Designing a nanobody against a Streptomyces anti-sigma-factor antagonist

The surface this nanobody covers on its target, a Streptomyces anti-sigma-factor antagonist, is a patch of helices and adjoining loops where hydrophobic side chains lie among polar groups. Every structure and outcome here comes from computation, and no affinity has been measured.

The target sequence: MLTESGGSIEIVAHEHALVIVLSGSFDFSDRNDLDPVWEEAARRQTRAVVVDLAAVDFGDSTLLNWLIAGLRLQQRLERVFVLAGPFHEAVDRLFTVTGLDRAITRTPTRQDALDLSKPTP

The starting nanobody: EVQLVESGGGLVQAGGSLRLSCAASGFTFSSAVMGWYRQAPGKQRVVVASILNSGYTFYPDSVKGRFTISRDNAKNTVYLQMNSLKPEDTAVYYCAKIEFGSSLPGHWGQGTQVTVSS

In silico complex, binder last:
């Protein structure tokens, strides 16, 4: 799906996770493209949600609020919630300037996030 | 023009409390991400609290449970309640309007000194 800013949002099902892939930049103009994603994710059967931010090169409070809303939703649904990198410097800065860097689990790659999504014995 | 004016700093004994205020003008306050930063002598300015326009708050471990950021959108004011203060909390505290898309937070106040004596 293309967003108002010209990026994209894709939802990909894996065996143990739903992967939401964002690309491009996200600001206030994209809120109507972002908001429905959590409703769709809530309808899916999964034990984990991964937001892959590796192709995101800009975000602001719109992206941050959307991620926090997602975290709260997945916590209520008792799902694993993980952000996957690598993270562009501008995206890393979102986390460091707000102090968010320890609020949501982040992994260096999508595969690392998928590994965290697997059931433990 | 963005203006941020901090107040409420001072000298306090360890274990004490202070409440900082920041009066904001020149921008749409309710849409802004706001933060408090501090800078001890010879150190870099670091975030100690932030609050999103949604009201969600974040704290580093060094102050979590002791510091509380809040906002009053009707008064265009952001606050920092600091409890259980320690000598290592001694610093100049800055209110900031956090902007994304640059290497620094966008705008700062002049700062207010907080000194915690043992």
């Amino acid at each position: 799906m293309l967003t108002e800013s010209g990026g994209s949002i894709e939802i990909v099902a894996h065996e143990h996770a739903l992967v939401i892939v964002l690309s491009g930049s996200f600001d206030f103009s994209d809120r109507n493209d972002l908001d429905p994603v959590w409703e769709e994710a809530a309808r899916r059967q999964t034990r984990a949600v991964v937001v892959d931010l590796a192709a995101v090169d800009f975000g602001d409070s719109t992206l941050l609020n959307w991620l926090i809303a997602g975290l709260r939703l997945q916590q209520r649904l008792e799902r694993v919630f993980v952000l996957a990198g690598p993270f562009h410097e501008a995206v890393d800065r979102l986390f460091t300037v707000t102090g968010l860097d320890r609020a949501i689990t982040r992994t260096p790659t999508r595969q690392d996030a998928l590994d965290l999504s697997k059931p433990t014995p | 023009e963005v203006q941020l004016v901090e107040s409420g700093g001072g000298l306090v004994q360890a274990g004490g409390s202070l409440r900082l205020s920041c009066a904001a003008s020149g921008f749409t306050f309710s849409s802004a991400v706001m933060g408090w930063y501090r800078q001890a002598p010879g150190k870099q300015r670091v975030v100690v609290a932030s609050i999103l326009n949604s009201g969600y708050t974040f704290y580093p471990d060094s102050v979590k449970g002791r510091f509380t950021i809040s906002r009053d959108n009707a008064k265009n004011t952001v606050y920092l309640q600091m409890n259980s203060l320690k000598p290592e909390d001694t610093a100049v505290y800055y209110c900031a309007k956090i902007e994304f898309g640059s290497s620094l937070p966008g705008h700062w106040g002049q700062g207010t000194q907080v000194t915690v004596s043992s």

Numbering is sequential along each chain, with no antibody scheme. Edits are always to the binder, and each trial builds on the running best.

Binder S50 in CDR2 packs against target T98 and hydrogen-bonds to its backbone, while G101 in CDR3 grazes target F58 and R93. Is binding up, down or flat after S50D and G101K? Down, by prediction. No reliable pose emerges, but a carboxylate may be a poor replacement for a hydroxyl beside the target's backbone.

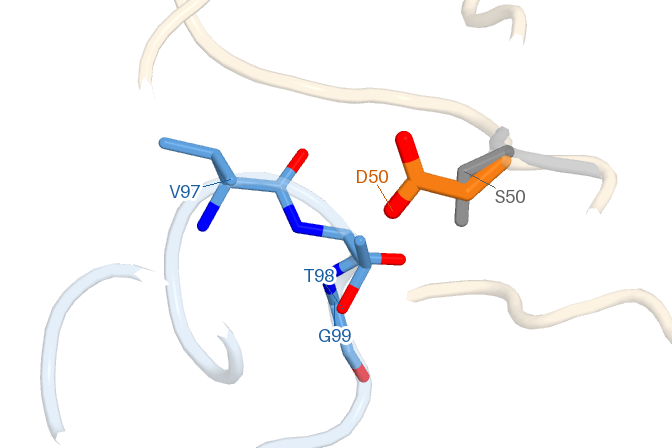
S50D overlaid on the earlier pose, with the old side chain gray, the new orange and target V97, T98 and G99 blue. Only one of the repeated predictions is pictured each time, with dashes for its possible hydrogen bonds; the discussion ignores those that don't recur across predictions.

Binder F58 in CDR2 touches target I68, L100 and A103, and F100 in CDR3 spans target D60, S61, L64, L94, V97 and T98. Would you expect F58M with F100L to loosen the hold? Yes, the modelled hold loosens. The pose is uncertain, though losing two rings plausibly costs packing.

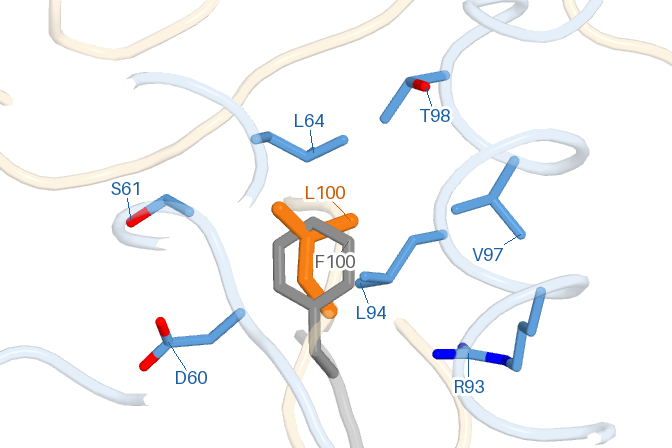
F100L among target D60, L64, L94 and V97.

In CDR2, binder L52 rests on target L64, N65 and I68, and binder F58 also meets I68. Does L52T with F58R bind better or worse than the running best? Worse, as predicted binding drops. The variant cannot be placed with confidence, but polar replacements may suit this largely greasy patch poorly.

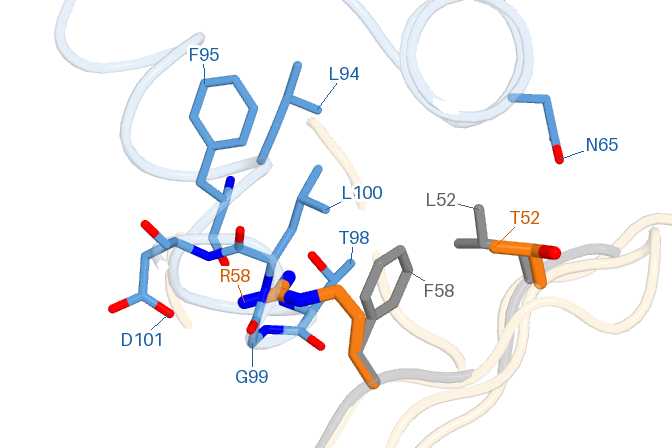
F58R and L52T overlaid on the earlier pose, near target N65, T98 and L100.

Binder N53 in CDR2 hydrogen-bonds to target N65, while G106 in CDR3 has no steady partner. Is N53D with G106F an upgrade? Yes, it is a predicted upgrade, and both edits carry forward. D53 keeps the bond, and F106 reaches target V97. The added hydrophobic contact may help, though neither edit is tested alone.

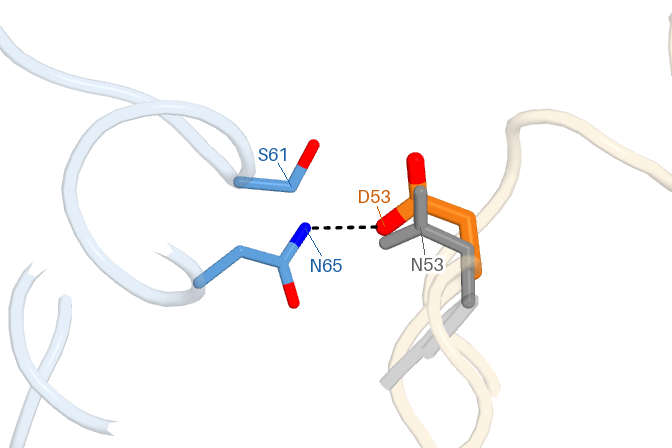
N53D beside target S61 and N65.

Binder F58 now touches target I68 and L100, and P105 in CDR3 makes no lasting contact. Where does F58Y with P105G land relative to the running best? Below it, in the prediction. Y58 lies against target G99 and R102. Binder S54 and L104 gain packing, but F100 loses target V97 and T98. Replacing rigid proline may slacken CDR3, so the tyrosine need not be responsible.

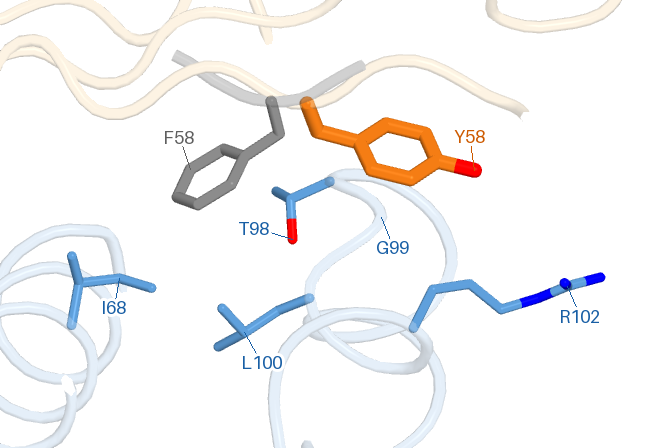
F58Y near target I68, G99, L100 and R102.

In CDR2, binder S54 hydrogen-bonds to target N65, and Y56 leans on target I68 and R72. Do S54F and Y56F make the binder stickier? No, it is predicted to be less sticky. F56 keeps the same partners, while F54 touches N65 without bonding to it. That amide probably prefers a polar neighbor.

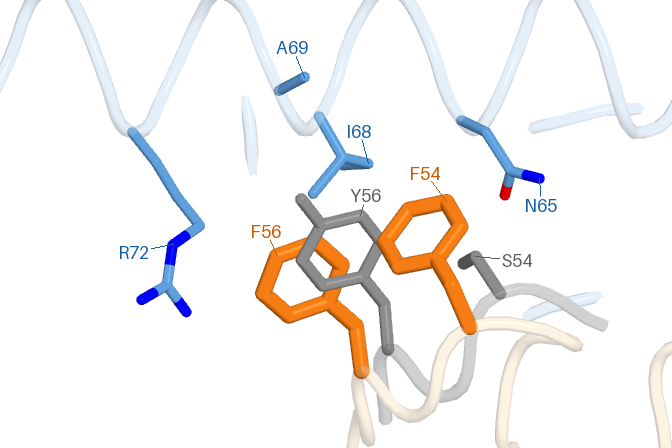
Y56F and S54F beside target N65, I68 and R72.

Binder D53 bonds to target N65, and F106 covers target V97. Is binding up, down or flat after D53N and F106Y? Computed binding is down, with no dependable pose. Either the lost charge or a new hydroxyl beside valine could be the cost.

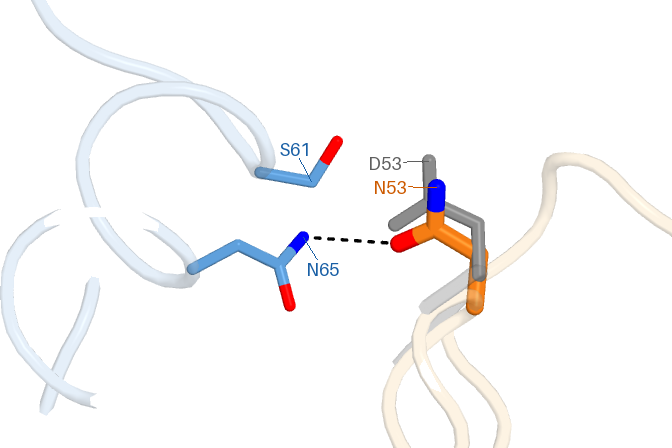
D53N beside target S61 and N65.

Binder Y56 contacts target I68 and R72, and the backbone of E99 in CDR3 hydrogen-bonds to target R93. Would you expect Y56L with E99I to loosen the hold? Yes, it is predicted to loosen. L56 retains only I68, I99 merely brushes R93, and binder L52 leaves target N65. Leucine may lack the reach of the ring.

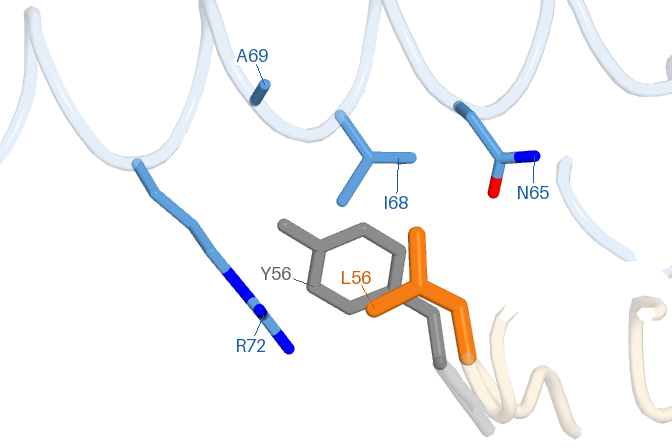
Y56L near target I68 and R72.

Binder L52 sits against target L64 and N65, with Y56 against target I68 and R72. Does L52V with Y56T bind better or worse? Far worse, by prediction. No trustworthy pose results, but these shorter, beta-branched side chains may fall short of the helix.

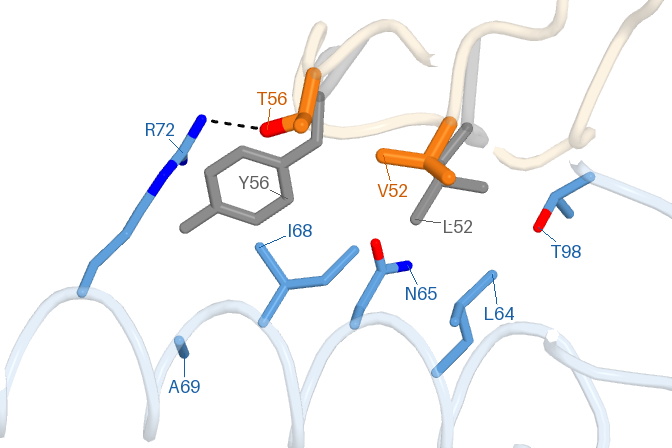
Y56T and L52V near target L64, N65, I68 and R72.

Binder F58 meets target I68 and L100, while F100 bridges the target's helices around L64 and L94. Is F58Q with F100Q an upgrade? No, it is a computed downgrade. Q58 touches target G99 and L100, and Q100 keeps only target D60 and L94. New hydrogen bonds elsewhere, to target S61 and R93, apparently cannot repay the lost aromatic packing.

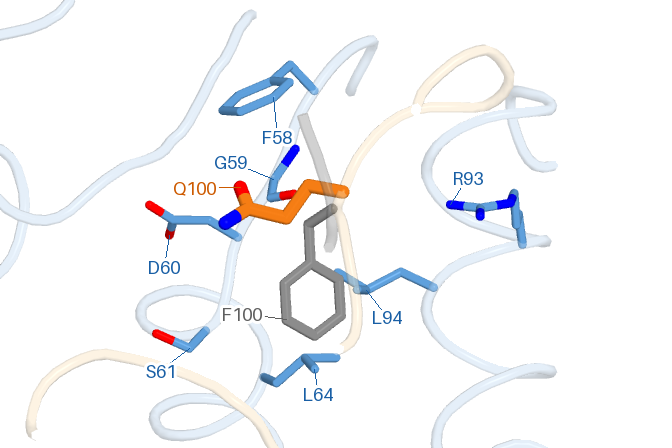
F100Q among target D60, S61, L64 and L94.

Binder F58 still rests on target I68 and L100, and L104 in CDR3 skims target R93. Where does F58Y with L104G land relative to the running best? Far above it, in the prediction, and both edits carry forward. Y58 lies across target V97, T98 and G99, while G104 still only skims R93. Binder S50 shifts its hydrogen bond to the backbone of target V97, framework Y37 trades its bond there for packing, and D53 adds a bond to target S61. Since F58Y fares worse when paired with P105G, the accompanying edit matters. Glycine at 104 may let the interface settle differently.

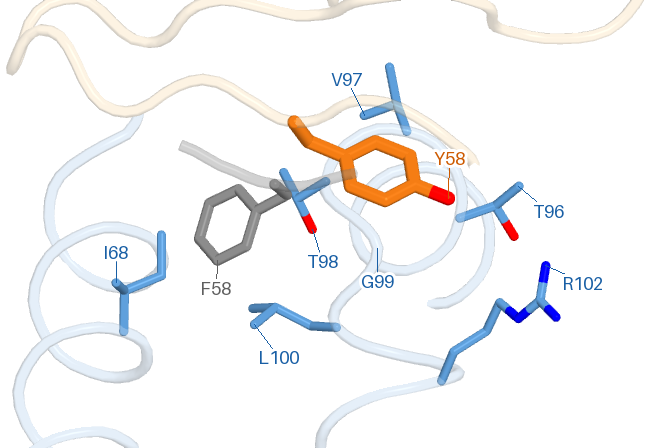
F58Y near target V97, T98 and G99.

Binder F100 now nestles among target F58, G59, D60, S61, L64 and L94, and G101 bonds backbone to backbone with target F58. Do F100S and G101L make the binder stickier? No, far less sticky, as modelled. S100 keeps only D60, and L101 touches target F58 and G59 without the bond. Despite fresh contacts elsewhere, serine probably leaves too much of the ring's space empty.

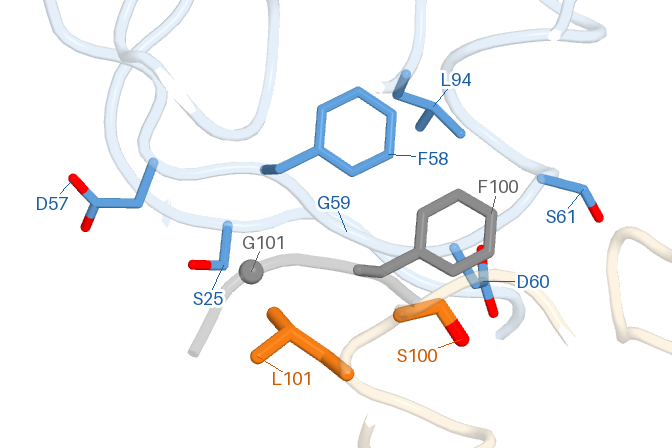
F100S and G101L near target F58, G59 and D60.

Binder Y58 covers target V97 through G99, and I98 in CDR3 also touches V97. Is binding up, down or flat after Y58N and I98Y? Predicted binding is sharply down. N58 bonds to the backbone of target G99, and Y98 meets target L94 and V97, but binder G101 loses its backbone bond and F106 leaves target R93. The lost ring at 58 or the extra bulk at 98 may disturb the fit.

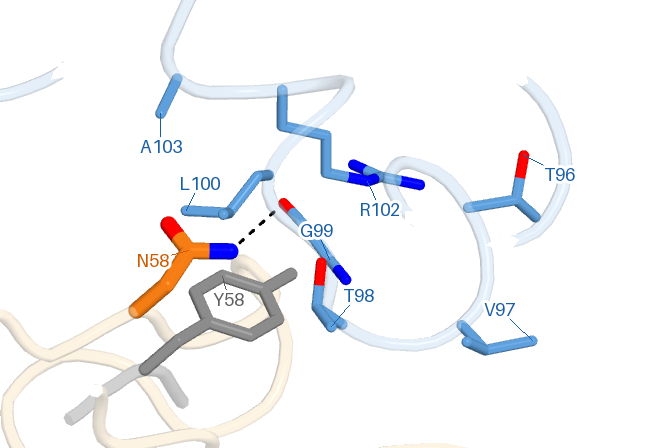
Y58N near target V97, T98 and G99.

Binder I98 presses on target V97, while E99 now just grazes target L94. Would you expect I98T with E99I to loosen the hold? Yes, the computed hold loosens greatly. T98 hardly reaches L94, and I99 has no steady partner. Lost packing on V97 is a plausible cause, though E99I appears in an earlier losing pair too.

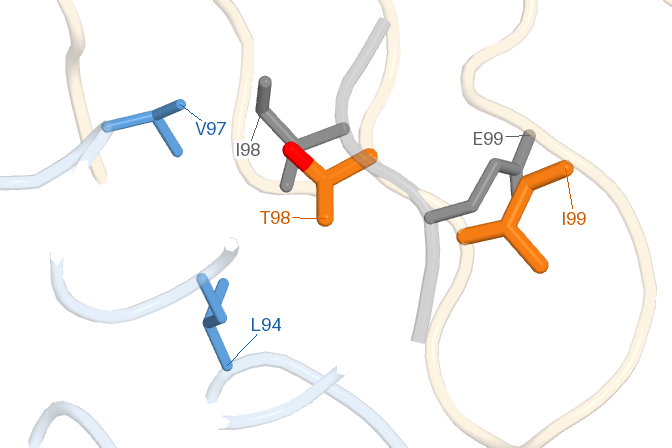
I98T and E99I near target L94 and V97.

Binder L52 now only brushes target L64, N65, I68 and T98, while Y58 lies on target V97 through G99. Does L52Q with Y58L bind better or worse? Much worse, by prediction. With the pose unresolved, contacts cannot explain the drop, though it fits a preference for a ring at binder position 58.

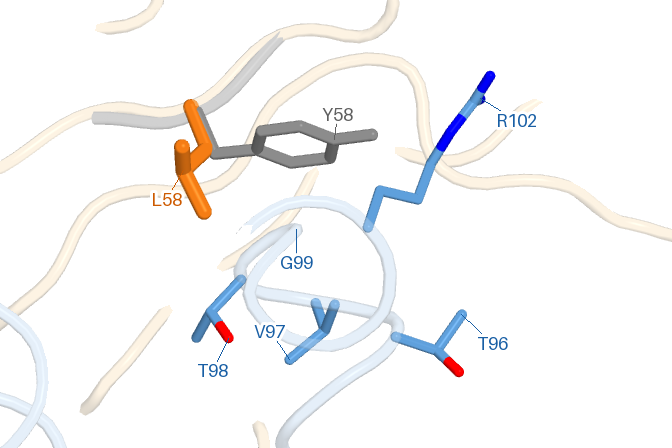
Y58L overlaid on the earlier pose, near target V97, T98 and G99.

Binder S50 touches target V97 and bonds to its backbone, and D53 bonds to target S61 and N65. Is S50G with D53S an upgrade? No, it is a large predicted downgrade. G50 scarcely reaches V97, while S53 keeps N65 and bonds to S61 through backbone. CDR1 gains contacts with S61, but binder F100 loses target D60, S61 and L64, suggesting that the smaller side chains let the binder shift.

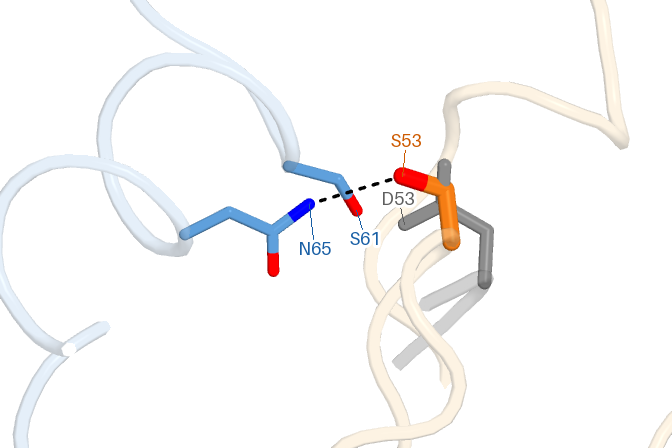
D53S beside target S61 and N65.

The best design overall carries N53D, F58Y, L104G and G106F. It is predicted to bind far better than the start, with a confidently modelled interface.

Its sequence: EVQLVESGGGLVQAGGSLRLSCAASGFTFSSAVMGWYRQAPGKQRVVVASILDSGYTYYPDSVKGRFTISRDNAKNTVYLQMNSLKPEDTAVYYCAKIEFGSSGPFHWGQGTQVTVSS

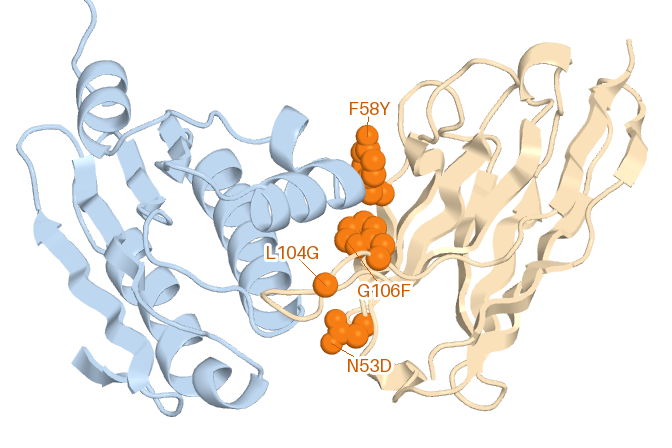
The final complex, with the target pale blue, the binder pale orange and the changed side chains as orange spheres.

The predictions favor a binder that surrounds target V97, using Y37, V47, Y58 and I98 for packing and the small hydroxyl of S50 for a backbone bond. In CDR3, they favor phenylalanine at 100 between target L64, L94 and the neighboring loop, glycine at 101 against that loop's backbone, and phenylalanine at 106 on target R93. In CDR2, small polar side chains suit the helix, with D53 bonding to target S61 and N65 and S54 to N65, while aromatic Y56 covers target I68. Tyrosine at binder position 58 is favored together with glycine at 104 and an intact P105.

They disfavor removing the binder's rings at 56, 58 or 100, shortening L52 or making it polar, and replacing S50 or I98. Because every trial pairs its edits, each single-position preference remains an inference.